Researcher: The target is the YlxR domain-containing protein from Williamsia.

Target sequence: MVEKALTTTGPVRTCIGCRTRAAAADLVRVVAAVEQGAPIVTIDRTSTMPGRGAWLHHSPDCVRAAVRRKAFGPALRVPGLTADADRLEREMADSGVA

Starting nanobody: QVQLQESGGGLEQPGGSLRLSCATSGVAISRLYIGWYRQAPGKQRELVATFAIDGGIHYADFVEGRFTISRDNAKNTVYLQMNGLRPEDTAVYYCHAVLELPGQNLVVLYWGQGTQVTVSS

Computed backbone of the complex, before any changes:
């Protein structure tokens, strides 16, 4: 089932995992960051961190699809950027994880 | 280079209060996405409260109106006023900041060393 075209009153974004459109409220924003000298993908739960963002469903399937397709680099305009699917899934499963 | 130094942690009774401070250097705090995370033993870090660069404030649901984030641009310091403390608030509280690198599509993440808050049961 697809809900993205039904009743949205806020911004609409494309999930980089499944490539379908959804309300931004149903997605999580990620940004490319440097931590301890290495580029990583980090979750922006408030959708207010600075920088270019990309959007994902809060779903292991979408996280794994984005990682498998190497979608983060192109979406965030950081060439070669990779992400650890297991780490992102754990961060997305925990409440309040940054 | 941004540096973050937390202070104000300590031991309190349930229902008590603490005020945490995060002194910031290296950049004006008004340019930072900045706030507080906490980590209890055996748990992952979780967001407590943040200021966005535009001044918007976010609180985690578990705060339930008990904590207030504020900042003083002249002192380059962000605060967390914690009231109504509960044993489950026991954790190390970290100051966390995000600085945008102009033209690079990257942000830099900064963490303080943490300050311990302990609420006795």

Modeller: All structures and binding effects here come from prediction, not from laboratory measurement.

Researcher: Numbering the nanobody sequentially, its CDR3 residue V98 packs against target M49 and P50, while N105 rests on target R77 and hydrogen-bonds to its backbone. Where does V98L+N105F land relative to the start?

Modeller: On par in the prediction, so the start remains the running best. L98 keeps valine's partners, but F105 finds no steady contact. Binder Y33 loses its hydrogen bond to target T46, and binder L106 leaves target A32 and V78. The contacts don't explain why these losses cost so little.

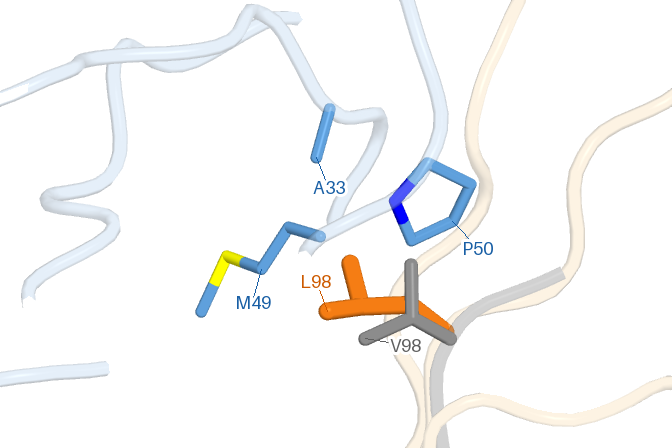
V98L near target A33, M49 and P50, with the old side chain gray, the new one orange and target residues blue. Here and below, any dashes link polar atoms that lie close in one sampled model; some don't hold up in repeat predictions, and the text doesn't count them.

Researcher: Would V98L alone, at that same M49 and P50 contact, be a gain or a loss?

Modeller: Neither is predicted. Leucine reaches the same target residues, suggesting that this hydrophobic patch tolerates slightly more bulk without rewarding it.

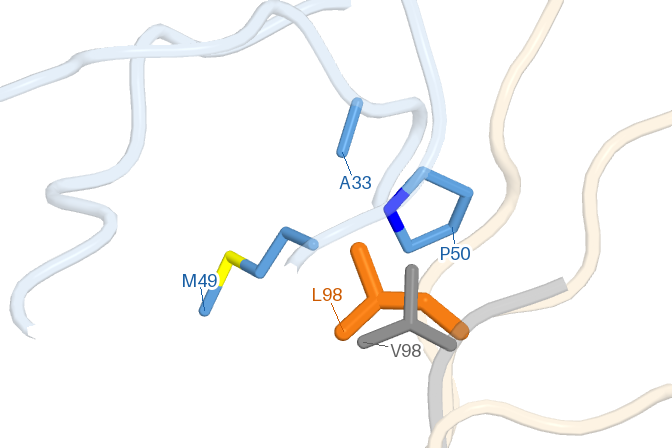
V98L beside target A33, M49 and P50.

Researcher: CDR3's E100 lies against target P50. What is the expected affinity change for E100D?

Modeller: A predicted increase, making this the running best. D100 still touches P50, and binder L106 now reaches target P39. Aspartate keeps the charge on a shorter side chain, which may let the loop settle more snugly.

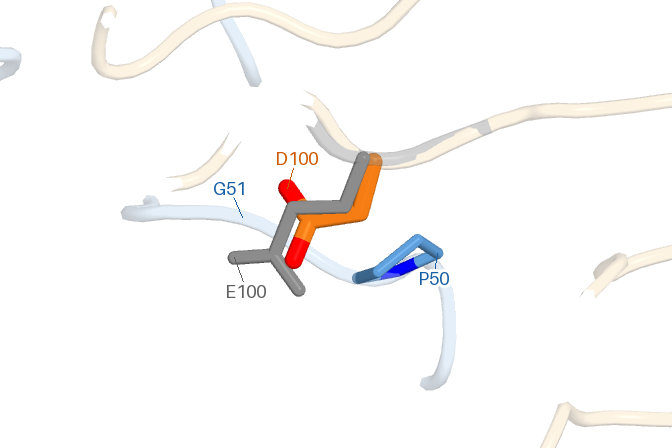
E100D with target P50 and G51.

Researcher: In that design, CDR3's L109 contacts target A33, E35 and T42 and forms a backbone hydrogen bond with V34. V98 covers target M49 and P50. Where does V98T+L109P land?

Modeller: Far below the running best, by prediction. The pose shifts, P109 only grazes A33 and V34, T98 loses M49, and binder Y33 leaves target T46, T48 and M49. Proline lacks the backbone NH used in strand pairing, and threonine adds polarity at a hydrophobic contact. Either could contribute.

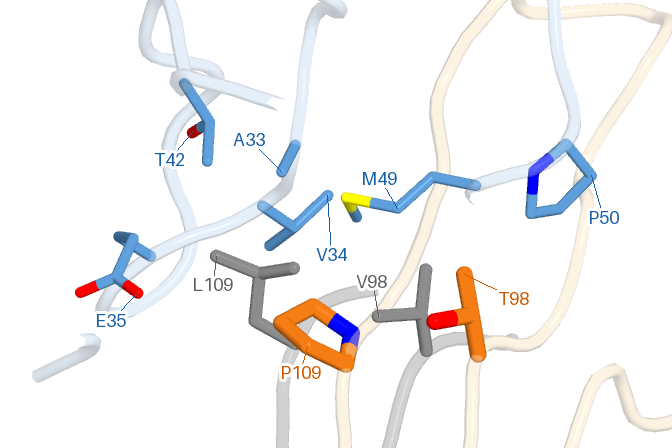
V98T+L109P with target A33, V34, E35, T42, M49 and P50.

Researcher: Binder D100 sits against target P50. Would D100Y be a gain or a loss?

Modeller: A large predicted loss. Y100 touches target P50 and G51, but binder N105 trades target R77 for a hydrogen bond to L76's backbone, and binder L109 loses its bond to V34. The bulky ring probably distorts the loop, consistent with short aspartate outperforming glutamate.

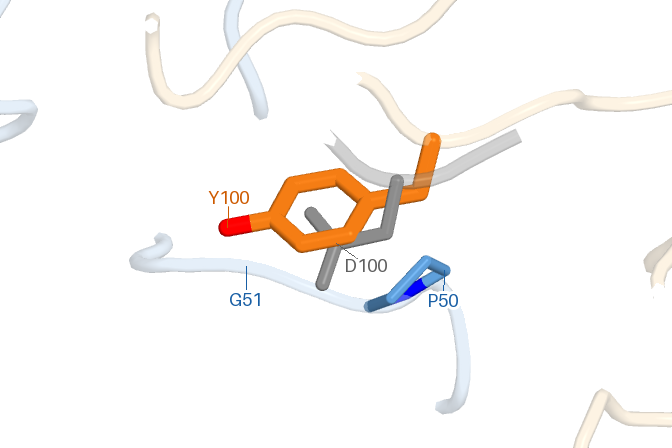
D100Y against target P50 and G51.

Researcher: CDR1's Y33 hydrogen-bonds to target T46 and packs against T48, M49 and P50. CDR2's H58 also touches T46. What affinity change is expected for Y33S+H58L?

Modeller: A computed decrease. L58 keeps T46, but S33 merely brushes T48. Binder L109 also swaps target T42 for M49. Losing tyrosine's broad coverage is a plausible cause, though the mutations aren't separated.

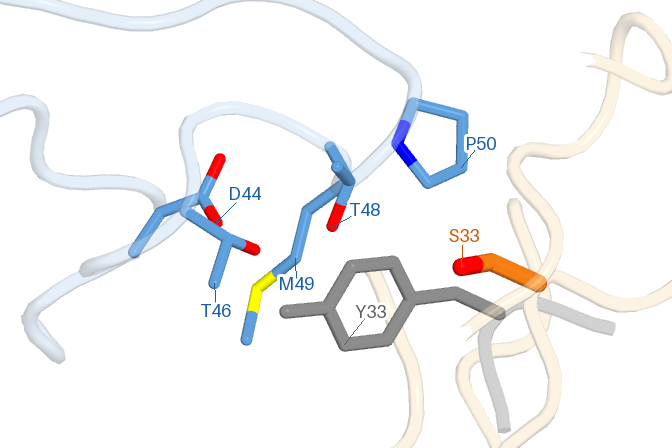
Y33S near target D44, T46, T48, M49 and P50.

Researcher: CDR3's V107 pairs its backbone with target A32 and V34 and packs against A33 and P50. Where does V107I land?

Modeller: Below the running best in the model. I107 keeps those contacts and adds target V31, but binder V98 loses target M49 and binder L109 loses T42. The space seems tight enough that an extra methyl group displaces neighbours.

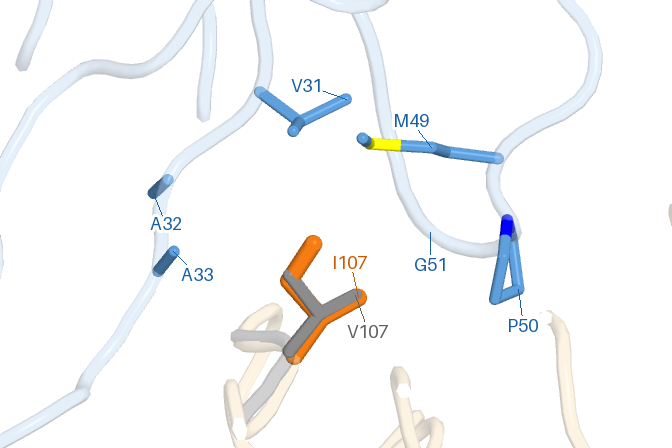
V107I among target V31, A32, A33, M49, P50 and G51.

Researcher: Binder N105 hydrogen-bonds to the backbone of target R77. Would N105E be a gain or a loss?

Modeller: A predicted loss. E105 only skims target A32, L76, R77 and V78, and binder L106 gains A33 but loses P39. No salt bridge to the arginine appears. Glutamate cannot donate a side-chain hydrogen bond, but neither can phenylalanine, which was tolerated alongside V98L, so added charge may be part of the cost.

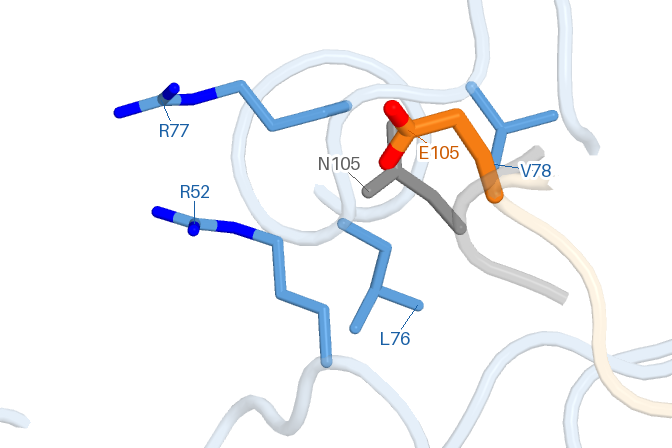
N105E near target R52, L76, R77 and V78.

Researcher: Binder V98 and V107 both touch target P50, with V98 also on M49 and V107 along A32 to V34. What is the expected change for V98F+V107K?

Modeller: A large predicted decrease in affinity. The local contacts survive, and K107 adds target V31 and a hydrogen bond to P50's backbone. However, the pose shifts and binder Y33 leaves target T46, T48 and M49. The larger side chains together probably crowd the interface.

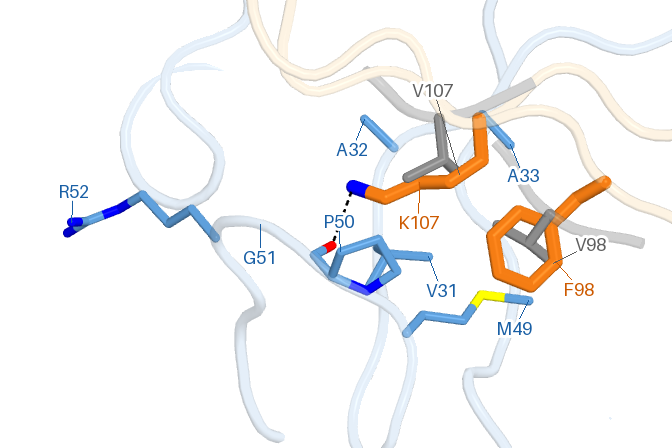
V98F+V107K with target V31, A32, A33, M49, P50, G51 and R52.

Researcher: CDR3's L106 packs against target A32, V34, P39 and V78, while L109 contacts target A33, E35 and T42 and pairs with V34. Where does L106M+L109I land?

Modeller: Above the running best in the prediction, so it takes over, with D100 retained. M106 adds target A33, and I109 keeps leucine's contacts. Flexible methionine may fit this hydrophobic surface better, and beta-branched isoleucine favors strand geometry, but neither can be credited alone.

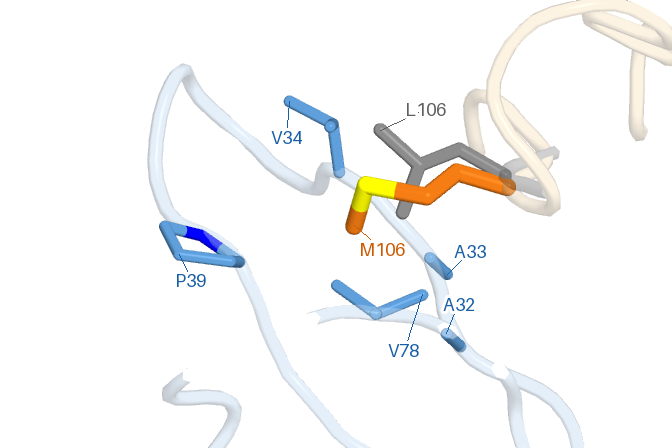
L106M with target A32, A33, V34, P39 and V78.

Researcher: Binder H58 touches target T46, while CDR3's G103 has no stable contact. Would H58Y+G103A be a gain or a loss?

Modeller: Neither, the model suggests. Y58 stays on T46 and A103 remains free. Binder Y33 moves its hydrogen bond from target T46 to T48, while binder L47 and V108 pick up target T46 and V34, respectively. These look like roughly equivalent arrangements.

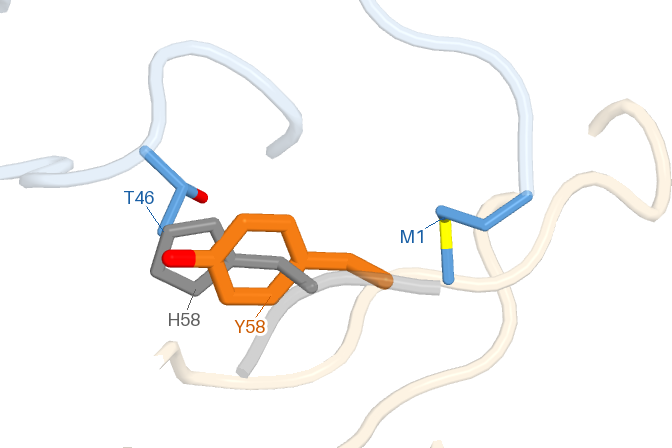
H58Y with target M1 and T46.

Researcher: With binder H58 on target T46, and V107 against target A32 to V34 and P50, what change is expected for H58N+V107Y?

Modeller: A large drop in predicted affinity. No reliable binding arrangement emerges, so there are no new contacts to interpret. Tyrosine may be too large where even isoleucine fares worse, but H58N could contribute.

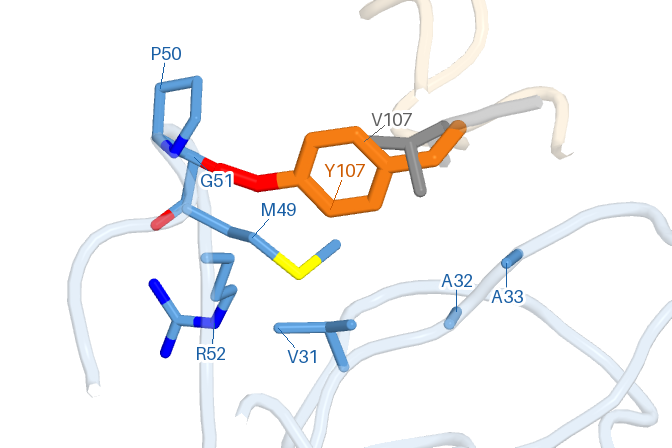
V107Y with target V31, A32, A33, M49, P50, G51 and R52.

Researcher: CDR2's A52 just grazes target T48. Where does A52S land?

Modeller: Level with the running best, as computed. Serine's contact is equally faint, so its hydroxyl apparently finds nothing useful.

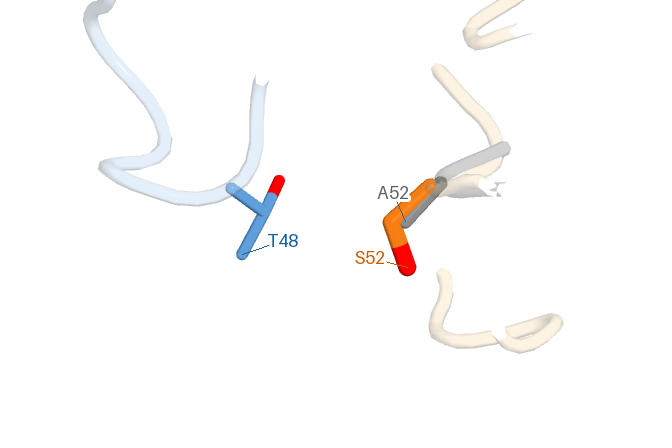
A52S beside target T48.

Researcher: Binder Y33 spans target T46 and T48 to P50, and I109 contacts target A33 to E35 and T42. Would Y33P+I109L be a gain or a loss?

Modeller: A large modelled loss. P33 retains only P50, while L109 keeps isoleucine's contacts and adds target M49. Leucine served at 109 in earlier running bests, so suspicion falls on proline, which removes the aromatic ring and may strain the backbone.

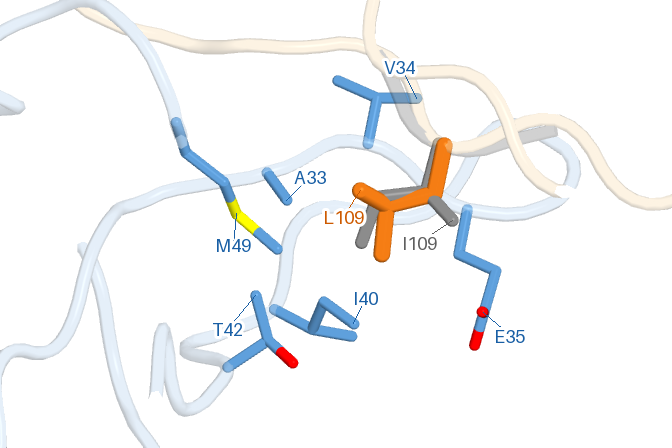
I109L with target A33, V34, E35, I40, T42 and M49.

Researcher: Binder G103 makes no lasting target contact. What is the expected affinity change for G103A alone?

Modeller: None to speak of is predicted. Alanine stays clear of the target too, and the loop seems to accommodate its methyl group.

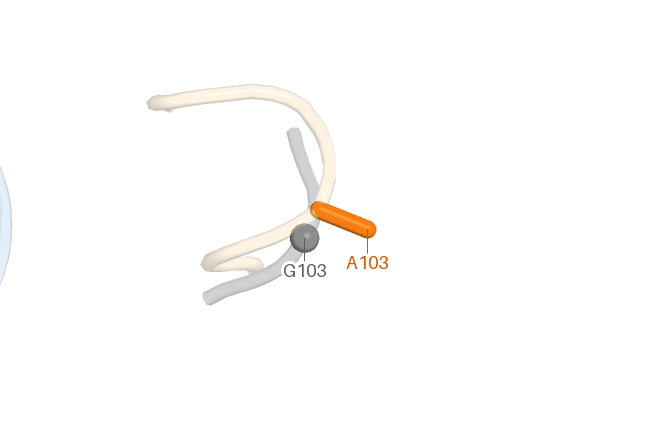
G103A, with no target residue close enough to draw.

Researcher: CDR3's Q104 lightly brushes target V78. Where does Q104L land?

Modeller: On par in the prediction. Leucine hardly reaches V78 either, probably burying too little surface to matter.

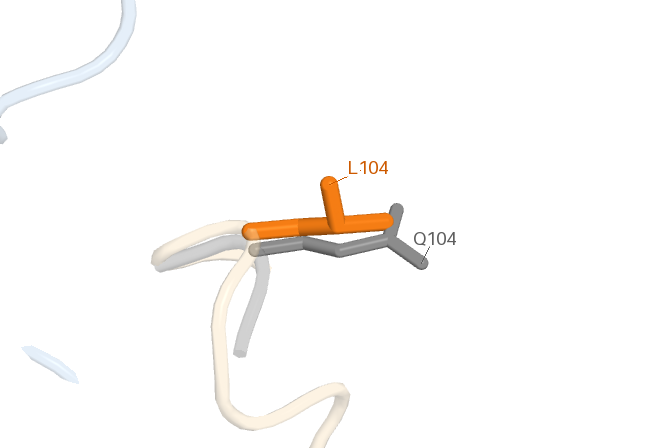
Q104L, with no target residue near enough to show.

Researcher: Which design is best overall?

Modeller: E100D+L106M+L109I, predicted to bind far better than the start. Its interface is confidently modelled and also includes a hydrogen bond from framework W111 to target E35.

Final nanobody: QVQLQESGGGLEQPGGSLRLSCATSGVAISRLYIGWYRQAPGKQRELVATFAIDGGIHYADFVEGRFTISRDNAKNTVYLQMNGLRPEDTAVYYCHAVLDLPGQNMVVIYWGQGTQVTVSS

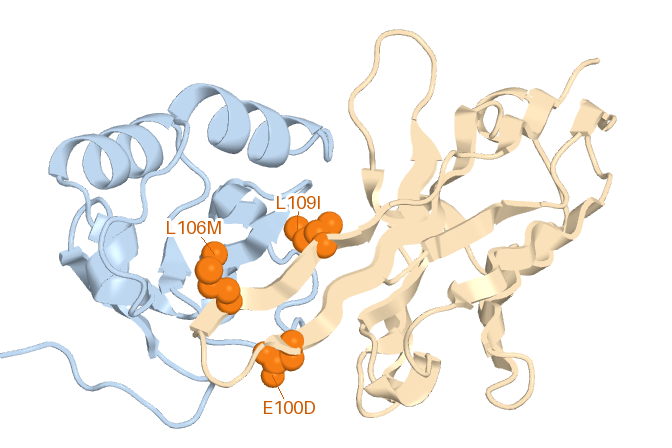
The final complex, with the target pale blue, the binder pale orange and side chains that differ from the start as orange spheres.

Researcher: What does this target want from a binder?

Modeller: The predictions favor a CDR3 that pairs with the target's A32 to V34 strand through binder positions 107 and 109. They prefer compact valine at 107 and, as a pair, hydrophobic methionine at 106 and isoleucine at 109. For the target's T46 to P50 loop, they favor tyrosine at binder 33, valine or leucine at 98 and short aspartate at 100. Asparagine at 105 suits the backbone of target R77.

Binder positions 52, 103 and 104 tolerate the mutations tried, and 58 accepts tyrosine. The predictions argue against extra bulk at 100 or 107 and glutamate at 105. With less certainty, because those mutations come in pairs, they also disfavor proline at 109 and removing the ring at 33.